# Designing an antibody Fv against MbtB

A cysteine in a short loop, flanked by alanine and glycine, marked the antibody's site on this target, a sequence from the phenyloxazoline synthase MbtB of Betaproteobacteria. All structures and effects described here came from computer prediction, and none was confirmed by experiment.

Target sequence: MTERLTLALRVPDDHPAFPGHFPAQPILPGAALLDLIVEALRESLGRAPGALALASAKFLAPVGPGSQLSVTAVQTASGRWRCSAHDACGAKVAQCEFDWGGAA

Starting Fv: VH: QVQLVQSGSEVKKPGASVTVSCKASGYDTDDNAIHWVRQAPGQGLEWIGWIPDDDGYTNYGQKFEDRVSMTRETSISTAYMELRSLRSDDTAVYYCLTMMFVGGRWTDYWGQGTLVTVSS VL: DIQMTQSPSTLSASVGDRVTITCRASQTIKDYLAWYQQKPGKAPNILIYKAKSLANGVPARFSGGGSGTEFTLTISGLQPDDFATYYCQQQHQTPLTFGQGTKVEIK

Predicted starting complex, target first:
């Protein structure tokens, strides 16, 4: 069964990664962005934290404090999740694929 | 080189619909949203909405949400904007545009504009 | 919707002048502010994004300033090519509203 959802994600203004990540031009590191996306998806889907297996990730544009992101996630027929995030201007900032360990 | 080529000018009566097309060329599979912006004669720019490159939802300005539909036909690299229930104050040049992040900097590419005239 | 107000509406200047255009947002937009230039009969093109970052190919005489609700575009050493209309646009949240524009005219 294929599931699809879209959710809003606001990048915190004060995310801990920003102070050490370019004071003149704060940019959220890709790993931190992925953590925010996965947590938002987990909450929306009502899944308990589980083993996540990242199959791929691309970070396509910089993400700053307070970014308003639209996250779209599709569960494919194989059960793998495909996910993209766009900022308020429609720029794709990330895409990734992942599996949830032991959960469907 | 990225180019956006729009369909030709249109003359419409109030109550009609118009569809403006925006064909991208020189576009080498980079995934970028297409925005639509209009400009009434002698007036400023007004953002209408954007359609994403993928399965994401369109984003429309609330002013337009009940009258606009944005679609795309990926096989021919073409985006479409339909505006329904036209009024005389919809007379404007309609632009499509895309933003690209290349070499650590943003740049934009705009279509040439499509004049839509609504008159009785 | 976030309202964007530019001042002045029209500005007369000479080649070589330093000009400043102001843009005010009705609520904080952080630094998500872009500036565009438009010449008569042409589509606009971006000059500045993220309040202060020059877009690709934009001359260094253009600079952006401000954050929150108050922003400026400064042209240092105005050139003949710079006589145009300038628009700010907030890029913080949809709808991505523009200011009403500032026309820079030759004195």
């Amino acid at each position: 069964m294929t599931e699809r959802l879209t959710l809003a994600l606001r990048v915190p203004d004060d995310h801990p990664a920003f102070p050490g990540h370019f004071p003149a031009q704060p940019i959220l590191p890709g790993a931190a962005l992925l953590d925010l996306i996965v947590e938002a998806l987990r909450e929306s889907l009502g899944r308990a934290p589980g083993a996540l297996a990242l199959a791929s990730a691309k970070f396509l544009a910089p993400v700053g404090p307070g970014s308003q992101l639209s996250v779209t996630a599709v569960q494919t027929a194989s059960g793998r999740w495909r996910c993209s995030a766009h900022d308020a201007c429609g720029a794709k900032v990330a895409q990734c694929e992942f599996d949830w360990g032991g959960a469907a | 080189q990225v180019q956006l080529v729009q369909s030709g000018s249109e003359v419409k009566k109030p109550g009609a619909s118009v569809t403006v097309s925006c064909k991208a060329s020189g576009y080498d599979t980079d995934d970028n949203a297409i925005h639509w912006v209009r400009q009434a004669p002698g007036q400023g720019l007004e953002w209408i909405g954007w359609i994403p490159d993928d399965d994401g939802y369109t984003n429309y300005g609330q002013k337009f949400e009940d009258r606009v539909s944005m679609t795309r036909e990926t096989s021919i690299s073409t985006a479409y904007m339909e505006l329904r229930s036209l009024r005389s104050d919809d007379t404007a040049v309609y632009y499509c545009l895309t933003m690209m992040f290349v070499g650590g900097r943003w740049t934009d590419y705009w279509g040439q504009g499509t004049l839509v005239t609504v008159s009785s | 919707d976030i309202q964007m107000t530019q001042s002045p509406s029209t500005l007369s200047a000479s080649v070589g002048d330093r000009v400043t255009i102001t843009c005010r947002a009705s609520q904080t937009i952080k630094d998500y502010l872009a500036w565009y230039q438009q010449k008569p009969g042409k589509a606009p093109n971006i000059l500045i994004y993220k309040a202060k970052s020059l877009a690709n190919g934009v001359p260094a005489r253009f600079s952006g300033g401000g954050s929150g609700t108050e922003f400026t575009l400064t042209i240092s050493g105005l050139q003949p090519d710079d006589f145009a209309t300038y628009y700010c646009q907030q890029q913080h949240q949809t709808p991505l509203t523009f200011g009403q524009g500032t026309k820079v005219e030759i004195k």

Numbering is sequential along each chain and follows no antibody scheme. Antibody residues are marked heavy or light, and all others belong to the target.

At the start, heavy His35, heavy Trp50, light Gln91 and light Leu96 surrounded that cysteine, Cys89. CDR-H2 also reached His86 and Lys92, while CDR-L1 met the loop from Gly64 to Ser67. A script chose the swaps, applying each step to the current lead, the best design up to that point.

## 1. Heavy Tyr57→Phe

Heavy Tyr57, in CDR-H2, rested against the strand residues Arg4 and Thr6. With Phe in its place, the predicted result was essentially no change in binding, and the starting design remained the lead. The ring kept Thr6 but left Arg4, suggesting that the hydroxyl and the Arg4 packing added little.

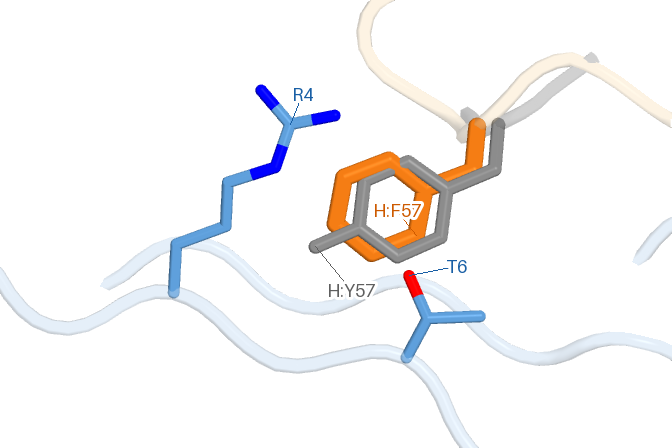
Heavy Tyr57→Phe beside Arg4 and Thr6, with the old side chain gray, the new one orange and target residues blue. These views use one predicted model apiece and draw its polar contacts as dashes; the text goes by what most predictions agree on, which may be fewer bonds.

## 2. Light Lys30→Gly/Tyr32→Ala/Thr94→Val

In CDR-L1, light Lys30 formed a salt bridge with Asp13 but lay near the like-charged Arg10, and light Tyr32 hydrogen-bonded to Gly64, Pro65 and Ser67. Light Thr94, in CDR-L3, grazed Ala88.

The combination was predicted to be unfavorable for binding and was dropped. The variant could not be placed reliably on the target. Stripping two interacting side chains from CDR-L1 was a plausible cause, though no swap was tested alone.

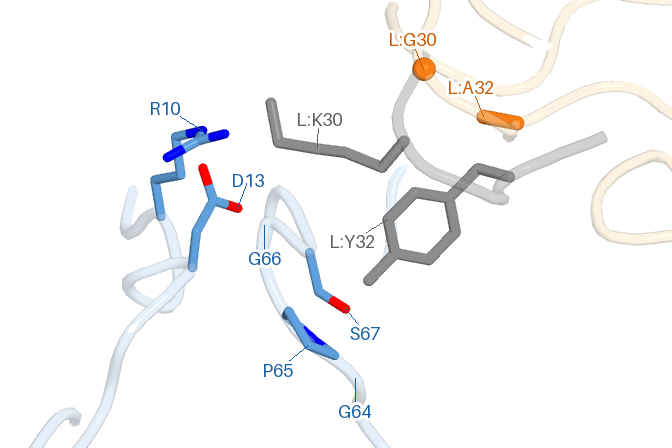
Light Tyr32→Ala and Lys30→Gly with Arg10, Asp13 and the Gly64 to Ser67 loop.

## 3. Heavy Gly56→Ser

Heavy Gly56, in CDR-H2, made only glancing contact with Arg4 and Thr72. Benchmarked against the current lead, the Ser variant ranked about equally for predicted binding and was not kept. Serine hydrogen-bonded to Thr72 and light His92 to Gln68, while light Tyr32 lost its bond to the Gly64 backbone. A small polar side chain apparently fitted without net benefit.

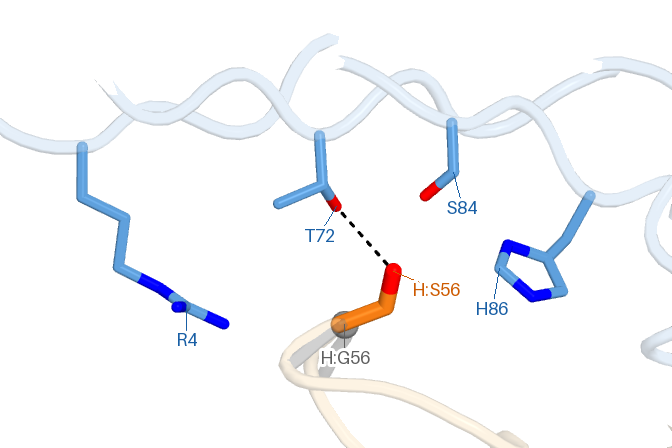
Heavy Gly56→Ser among Arg4, Thr72, Ser84 and His86.

## 4. Heavy Asp31→Tyr

Heavy Asp31, in CDR-H1, just brushed Lys92. In the modelled complex, the Tyr variant bound more favorably than the current lead and replaced it. The tyrosine packed against Leu60, probably covering a hydrophobic side chain that the short, charged aspartate could not use.

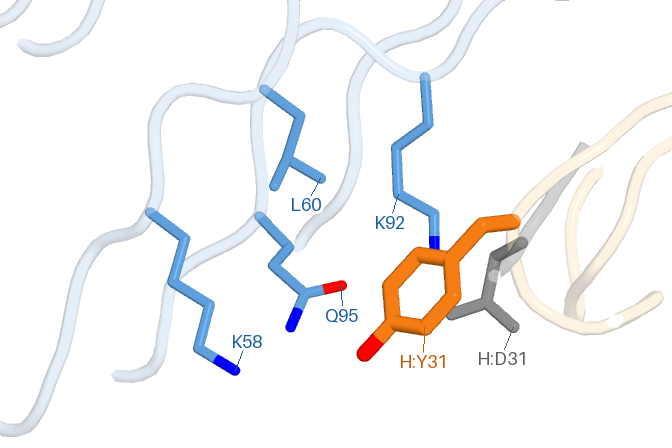
Heavy Asp31→Tyr with Lys58, Leu60, Lys92 and Gln95.

## 5. Light Thr94→Trp

Light Thr94 had only slight contact with Ala88. Tryptophan here seemed, by prediction, to hurt binding badly, and was discarded.

The indole lay against Gln68, Ser70 and Ala88 and hydrogen-bonded to the Ala88 backbone, and light Tyr32 gained contacts too. However, heavy Trp50 lost both its packing and its hydrogen bond at Ala88, and heavy Tyr31 left Leu60. The bulky newcomer likely displaced interactions worth more than its own.

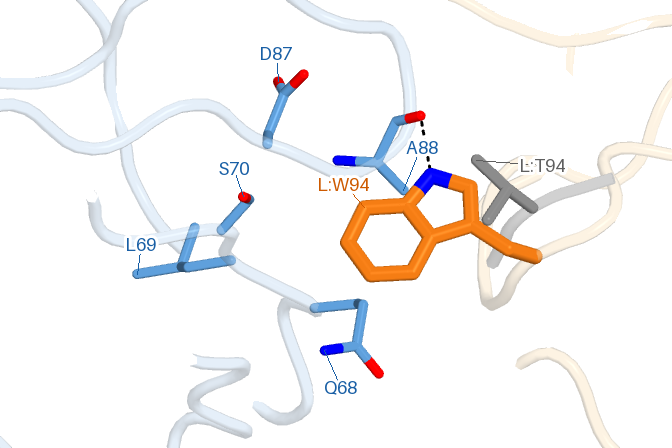
Light Thr94→Trp with Gln68, Leu69, Ser70, Asp87 and Ala88.

## 6. Heavy Ala33→Tyr

Heavy Ala33, in CDR-H1, sat against Gly90. Putting Tyr there led to a predicted loss of binding, so alanine stayed. The ring reached Ala91 as well as Gly90, but heavy Trp50 came away from His86 and heavy Tyr57 from Arg4. Glycine allows a close approach, which a large residue opposite it probably disturbed.

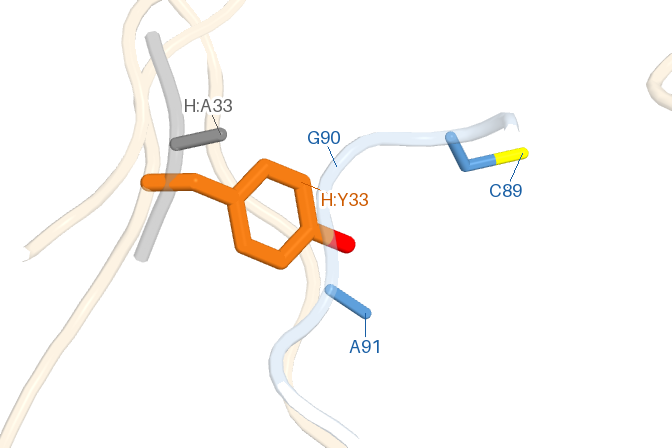
Heavy Ala33→Tyr facing Cys89, Gly90 and Ala91.

## 7. Heavy Asp54→Glu

Heavy Asp54, in CDR-H2, hydrogen-bonded to Ser84 and paired with the charge of Lys92. The swap was computed to be unfavorable for binding and was rejected.

Glutamate found no stable partner, and heavy Trp50 stopped packing on Ala88. New hydrogen bonds from light His92 and light Gln93 to Arg10 did not compensate. Since the charge was unchanged, the extra methylene presumably put the carboxylate out of position.

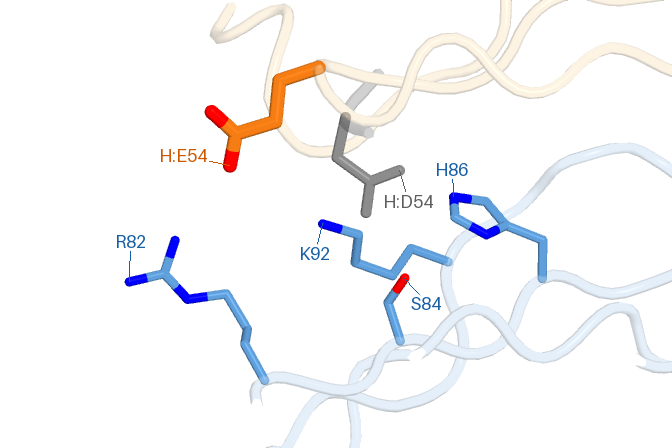
Heavy Asp54→Glu with Arg82, Ser84, His86 and Lys92.

## 8. Heavy Asp54→Gly/Gly56→Ala/Tyr57→Phe

Within CDR-H2, heavy Asp54 engaged Ser84 and Lys92, heavy Gly56 skimmed Arg4 and Thr72, and heavy Tyr57 lay on Arg4 and Thr6. Against the current lead, this variant ranked far lower for predicted binding and went no further.

Heavy Gly54 made no lasting contact, heavy Ala56 met His86, and heavy Phe57 kept both of tyrosine's partners. Heavy Asp55 picked up Lys92 and Thr72, but heavy Trp50 lost its packing on His86 and Ala88. Phenylalanine alone had been neutral, so suspicion fell on the other two swaps, singly or together.

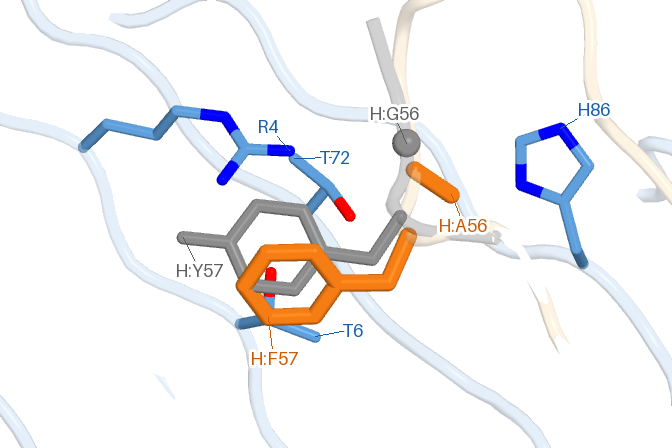
Heavy Tyr57→Phe and Gly56→Ala with Arg4, Thr6, Thr72 and His86.

## 9. Heavy Trp50→Ile/light Gln93→Trp/light Leu96→Trp

Heavy Trp50, in CDR-H2, covered His86 and Ala88 to Gly90 and hydrogen-bonded to the Ala88 backbone. In CDR-L3, light Gln93 grazed Gln68 and Ala88, and light Leu96 packed against Ala88 and Cys89.

In the models, the variant bound far less favorably than the current lead and was abandoned. No trustworthy arrangement of the complex emerged. Reshaping both sides of the cysteine's pocket may have spoiled the fit, but the individual effects were unknown.

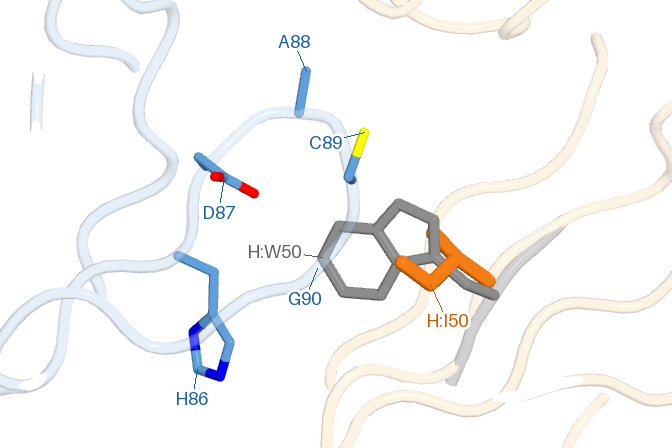
Heavy Trp50→Ile, laid onto the earlier design's pose, with the stretch from His86 to Gly90.

## 10. Heavy Gly56→Pro

Heavy Gly56 lay at the fringe of Arg4 and Thr72. Proline here seemed to hurt predicted binding severely and was not retained.

It packed against Arg4, and heavy Asp55 moved onto Thr72, but the heavy Asp55 backbone lost its hydrogen bond to Arg4 and heavy Trp50 its packing on Ala88. As serine had been tolerated, the likely problem was proline's rigid backbone altering the CDR-H2 turn.

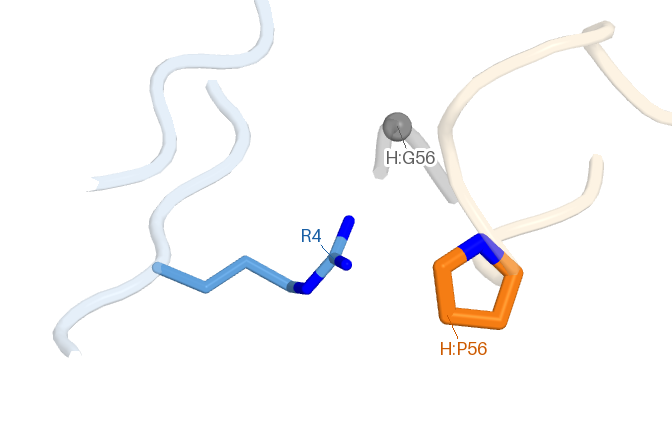
Heavy Gly56→Pro beside Arg4, with the old binder laid onto the new pose.

## 11. Heavy Pro52→Phe

Heavy Pro52, in CDR-H2, leaned on His86. Exchanging it for Phe produced a large predicted loss of binding, and the lead stood. The complex could not be modelled with confidence, leaving no contacts to interpret. A phenyl ring may simply have been too big for the space beside His86.

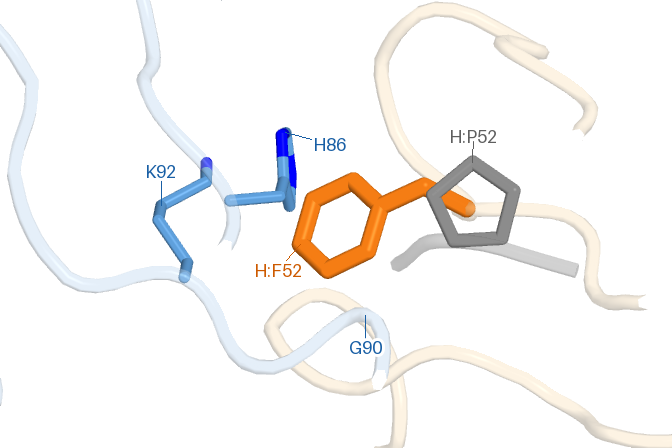
Heavy Pro52→Phe with His86, Gly90 and Lys92.

## 12. Light Lys30→Tyr

Light Lys30 held its salt bridge with Asp13. The swap was predicted to be favorable for binding, and the variant became the current lead.

Tyrosine hydrogen-bonded to both Arg10 and Asp13 and packed against Asp13, Pro65 and Gly66. Light Tyr32 gained packing on Ser67 and light His92 on Gln68, although heavy Trp50 left His86. A neutral hydroxyl can donate and accept hydrogen bonds, so it probably suited this mixed-charge patch better than lysine, with the ring adding surface contact.

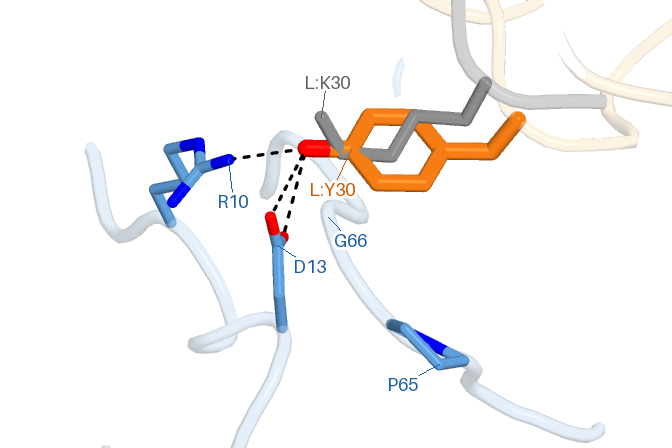
Light Lys30→Tyr with Arg10, Asp13, Pro65 and Gly66.

## 13. Heavy Pro52→Thr/Tyr57→Leu/Met99→Lys

By now heavy Pro52 only grazed His86, while heavy Tyr57 still lay on Arg4 and Thr6. Heavy Met99, in CDR-H3, had no consistent partner. Set against the current lead, the variant ranked higher for predicted binding, and all three swaps were carried forward.

Heavy Thr52 packed against His86 and Gly90, heavy Lys99 reached Cys89, and heavy Leu57 lightly touched Thr6, Ser70 and Thr72. Heavy Asp53 gave up His86 and Lys92. Heavy Asp54 switched its hydrogen bond from Ser84 to His86 and packed on Lys92, and heavy Tyr31 formed a backbone-to-backbone hydrogen bond with Lys92. A closer fit around the cysteine loop may explain the gain, but no single swap could be credited.

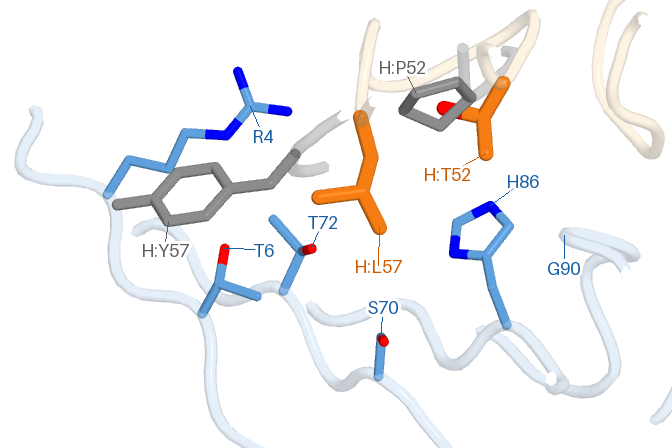
Heavy Tyr57→Leu and Pro52→Thr with Arg4, Thr6, Ser70, Thr72, His86 and Gly90.

## 14. Light Gln91→Glu

Light Gln91, in CDR-L3, lay against Cys89. The Glu variant was modelled to bind about as favorably as the current lead and was not adopted. Glutamate kept the contact, while heavy Lys99 lost its own with Cys89. The similar shape apparently sufficed, and the charge brought no evident benefit.

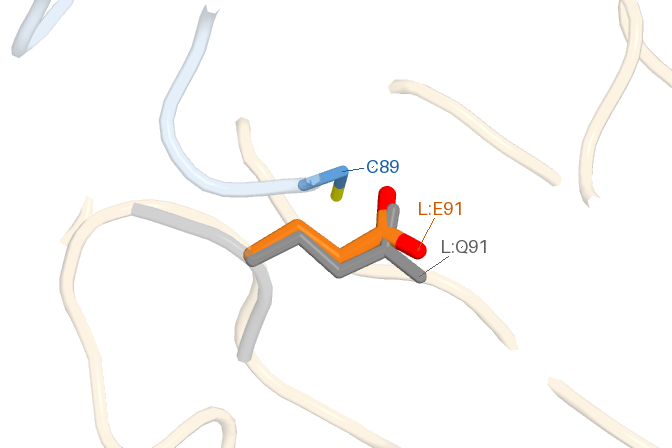
Light Gln91→Glu beside Cys89.

## 15. Heavy Phe101→Asn

Heavy Phe101, in CDR-H3, covered Ala61 and Pro62. Asparagine here seemed neutral for predicted binding, and the lead was unchanged. It made no sustained contact, heavy Trp106 left Ala61, and heavy Lys99 left Cys89. The contacts did not explain why these losses cost so little.

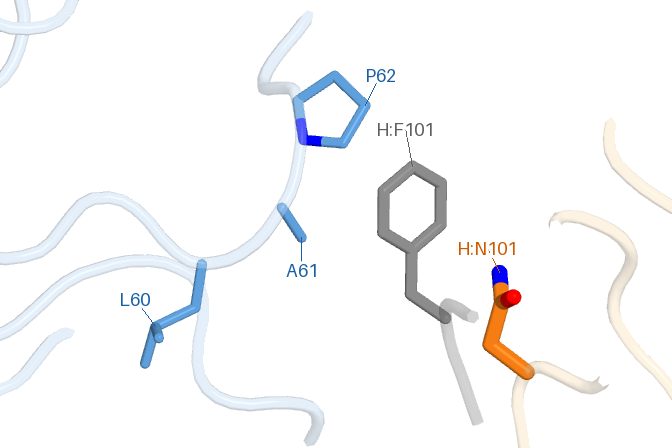
Heavy Phe101→Asn with Leu60, Ala61 and Pro62.

## 16. Heavy Tyr31→Arg

Heavy Tyr31 packed against Leu60 and Lys92 and shared a backbone hydrogen bond with Lys92. Introducing Arg left predicted binding about the same, so tyrosine stayed. Arginine preserved the Leu60 packing and the backbone bond. Its long aliphatic stem probably stood in for the ring, suggesting that reach mattered more than aromaticity.

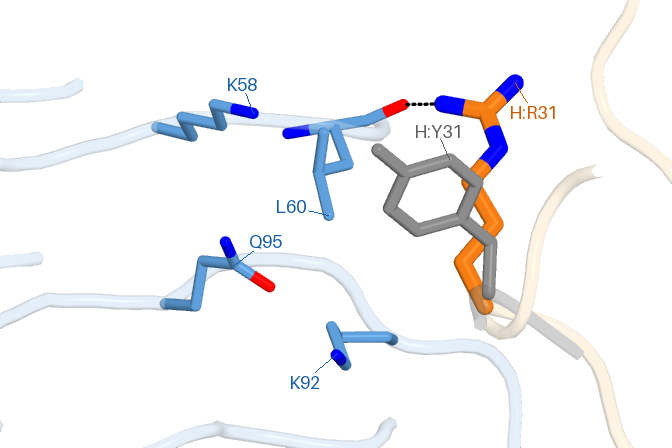
Heavy Tyr31→Arg with Lys58, Leu60, Lys92 and Gln95.

## 17. Heavy Trp50→Val/heavy Phe101→Lys/light Gln93→Asp

Heavy Trp50 spanned Ala88 to Gly90 and hydrogen-bonded to the Ala88 backbone. Heavy Phe101 rested on Ala61 and Pro62, and light Gln93 brushed Gln68 and Ala88. Together the swaps were predicted to be unfavorable for binding and were set aside.

Heavy Val50 scarcely reached Cys89, heavy Lys101 had no regular partner, and light Asp93 packed against Gln68. Heavy Tyr31 lost Leu60 and its backbone bond to Lys92, and heavy Lys99 lost Cys89. Because replacing heavy Phe101 had been tolerated before, the missing indole was the likeliest cause, though it was never tested alone.

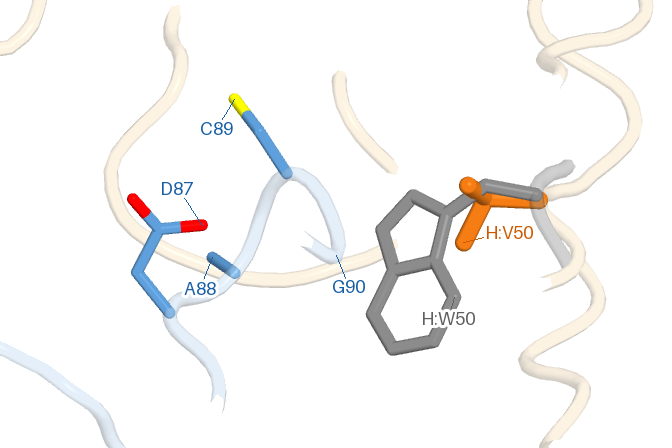
Heavy Trp50→Val with Asp87, Ala88, Cys89 and Gly90.

## The final design

The best design was the one from step 13, carrying heavy Asp31→Tyr/Pro52→Thr/Tyr57→Leu/Met99→Lys and light Lys30→Tyr. It ranked far above the start for predicted binding, and its modelled interface was moderately confident.

Final Fv: VH: QVQLVQSGSEVKKPGASVTVSCKASGYDTDYNAIHWVRQAPGQGLEWIGWITDDDGLTNYGQKFEDRVSMTRETSISTAYMELRSLRSDDTAVYYCLTKMFVGGRWTDYWGQGTLVTVSS VL: DIQMTQSPSTLSASVGDRVTITCRASQTIYDYLAWYQQKPGKAPNILIYKAKSLANGVPARFSGGGSGTEFTLTISGLQPDDFATYYCQQQHQTPLTFGQGTKVEIK

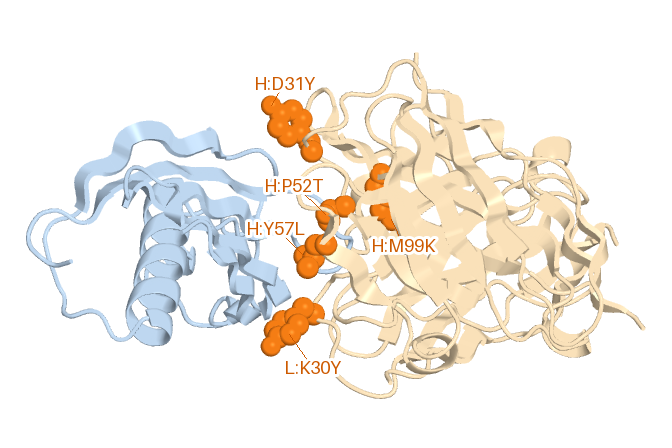
The whole final complex, with the target pale blue, the binder pale orange and side chains that differ from the start as orange spheres.

## What the target wanted

The predictions favored a close fit around Ala88, Cys89 and Gly90, supplied by heavy Trp50, heavy His35, a small heavy Ala33, light Gln91 and light Leu96. Heavy Trp50 lost its packing on Ala88 in several poorer variants, which made that contact worth protecting. Beside His86 and Lys92, the models preferred a compact residue at heavy 52 and aspartate at heavy 54.

The gains traceable to single swaps came at the edges. Heavy 31 did better with a side chain long enough to reach Leu60, either Tyr or Arg. Light 30 did better with a tyrosine linking Arg10 and Asp13, next to light Tyr32 and its hydrogen bonds to the Gly64 to Ser67 loop. Heavy 57 and heavy 101 tolerated change, as did light 91 for a similar shape.

The predictions argued against large aromatics at heavy 33, heavy 52 and light 94, proline at heavy 56 and a longer acid at heavy 54. They also disfavored the combinations that removed heavy Trp50 or trimmed CDR-L1. New contacts tended not to pay when they loosened the hold on the cysteine loop.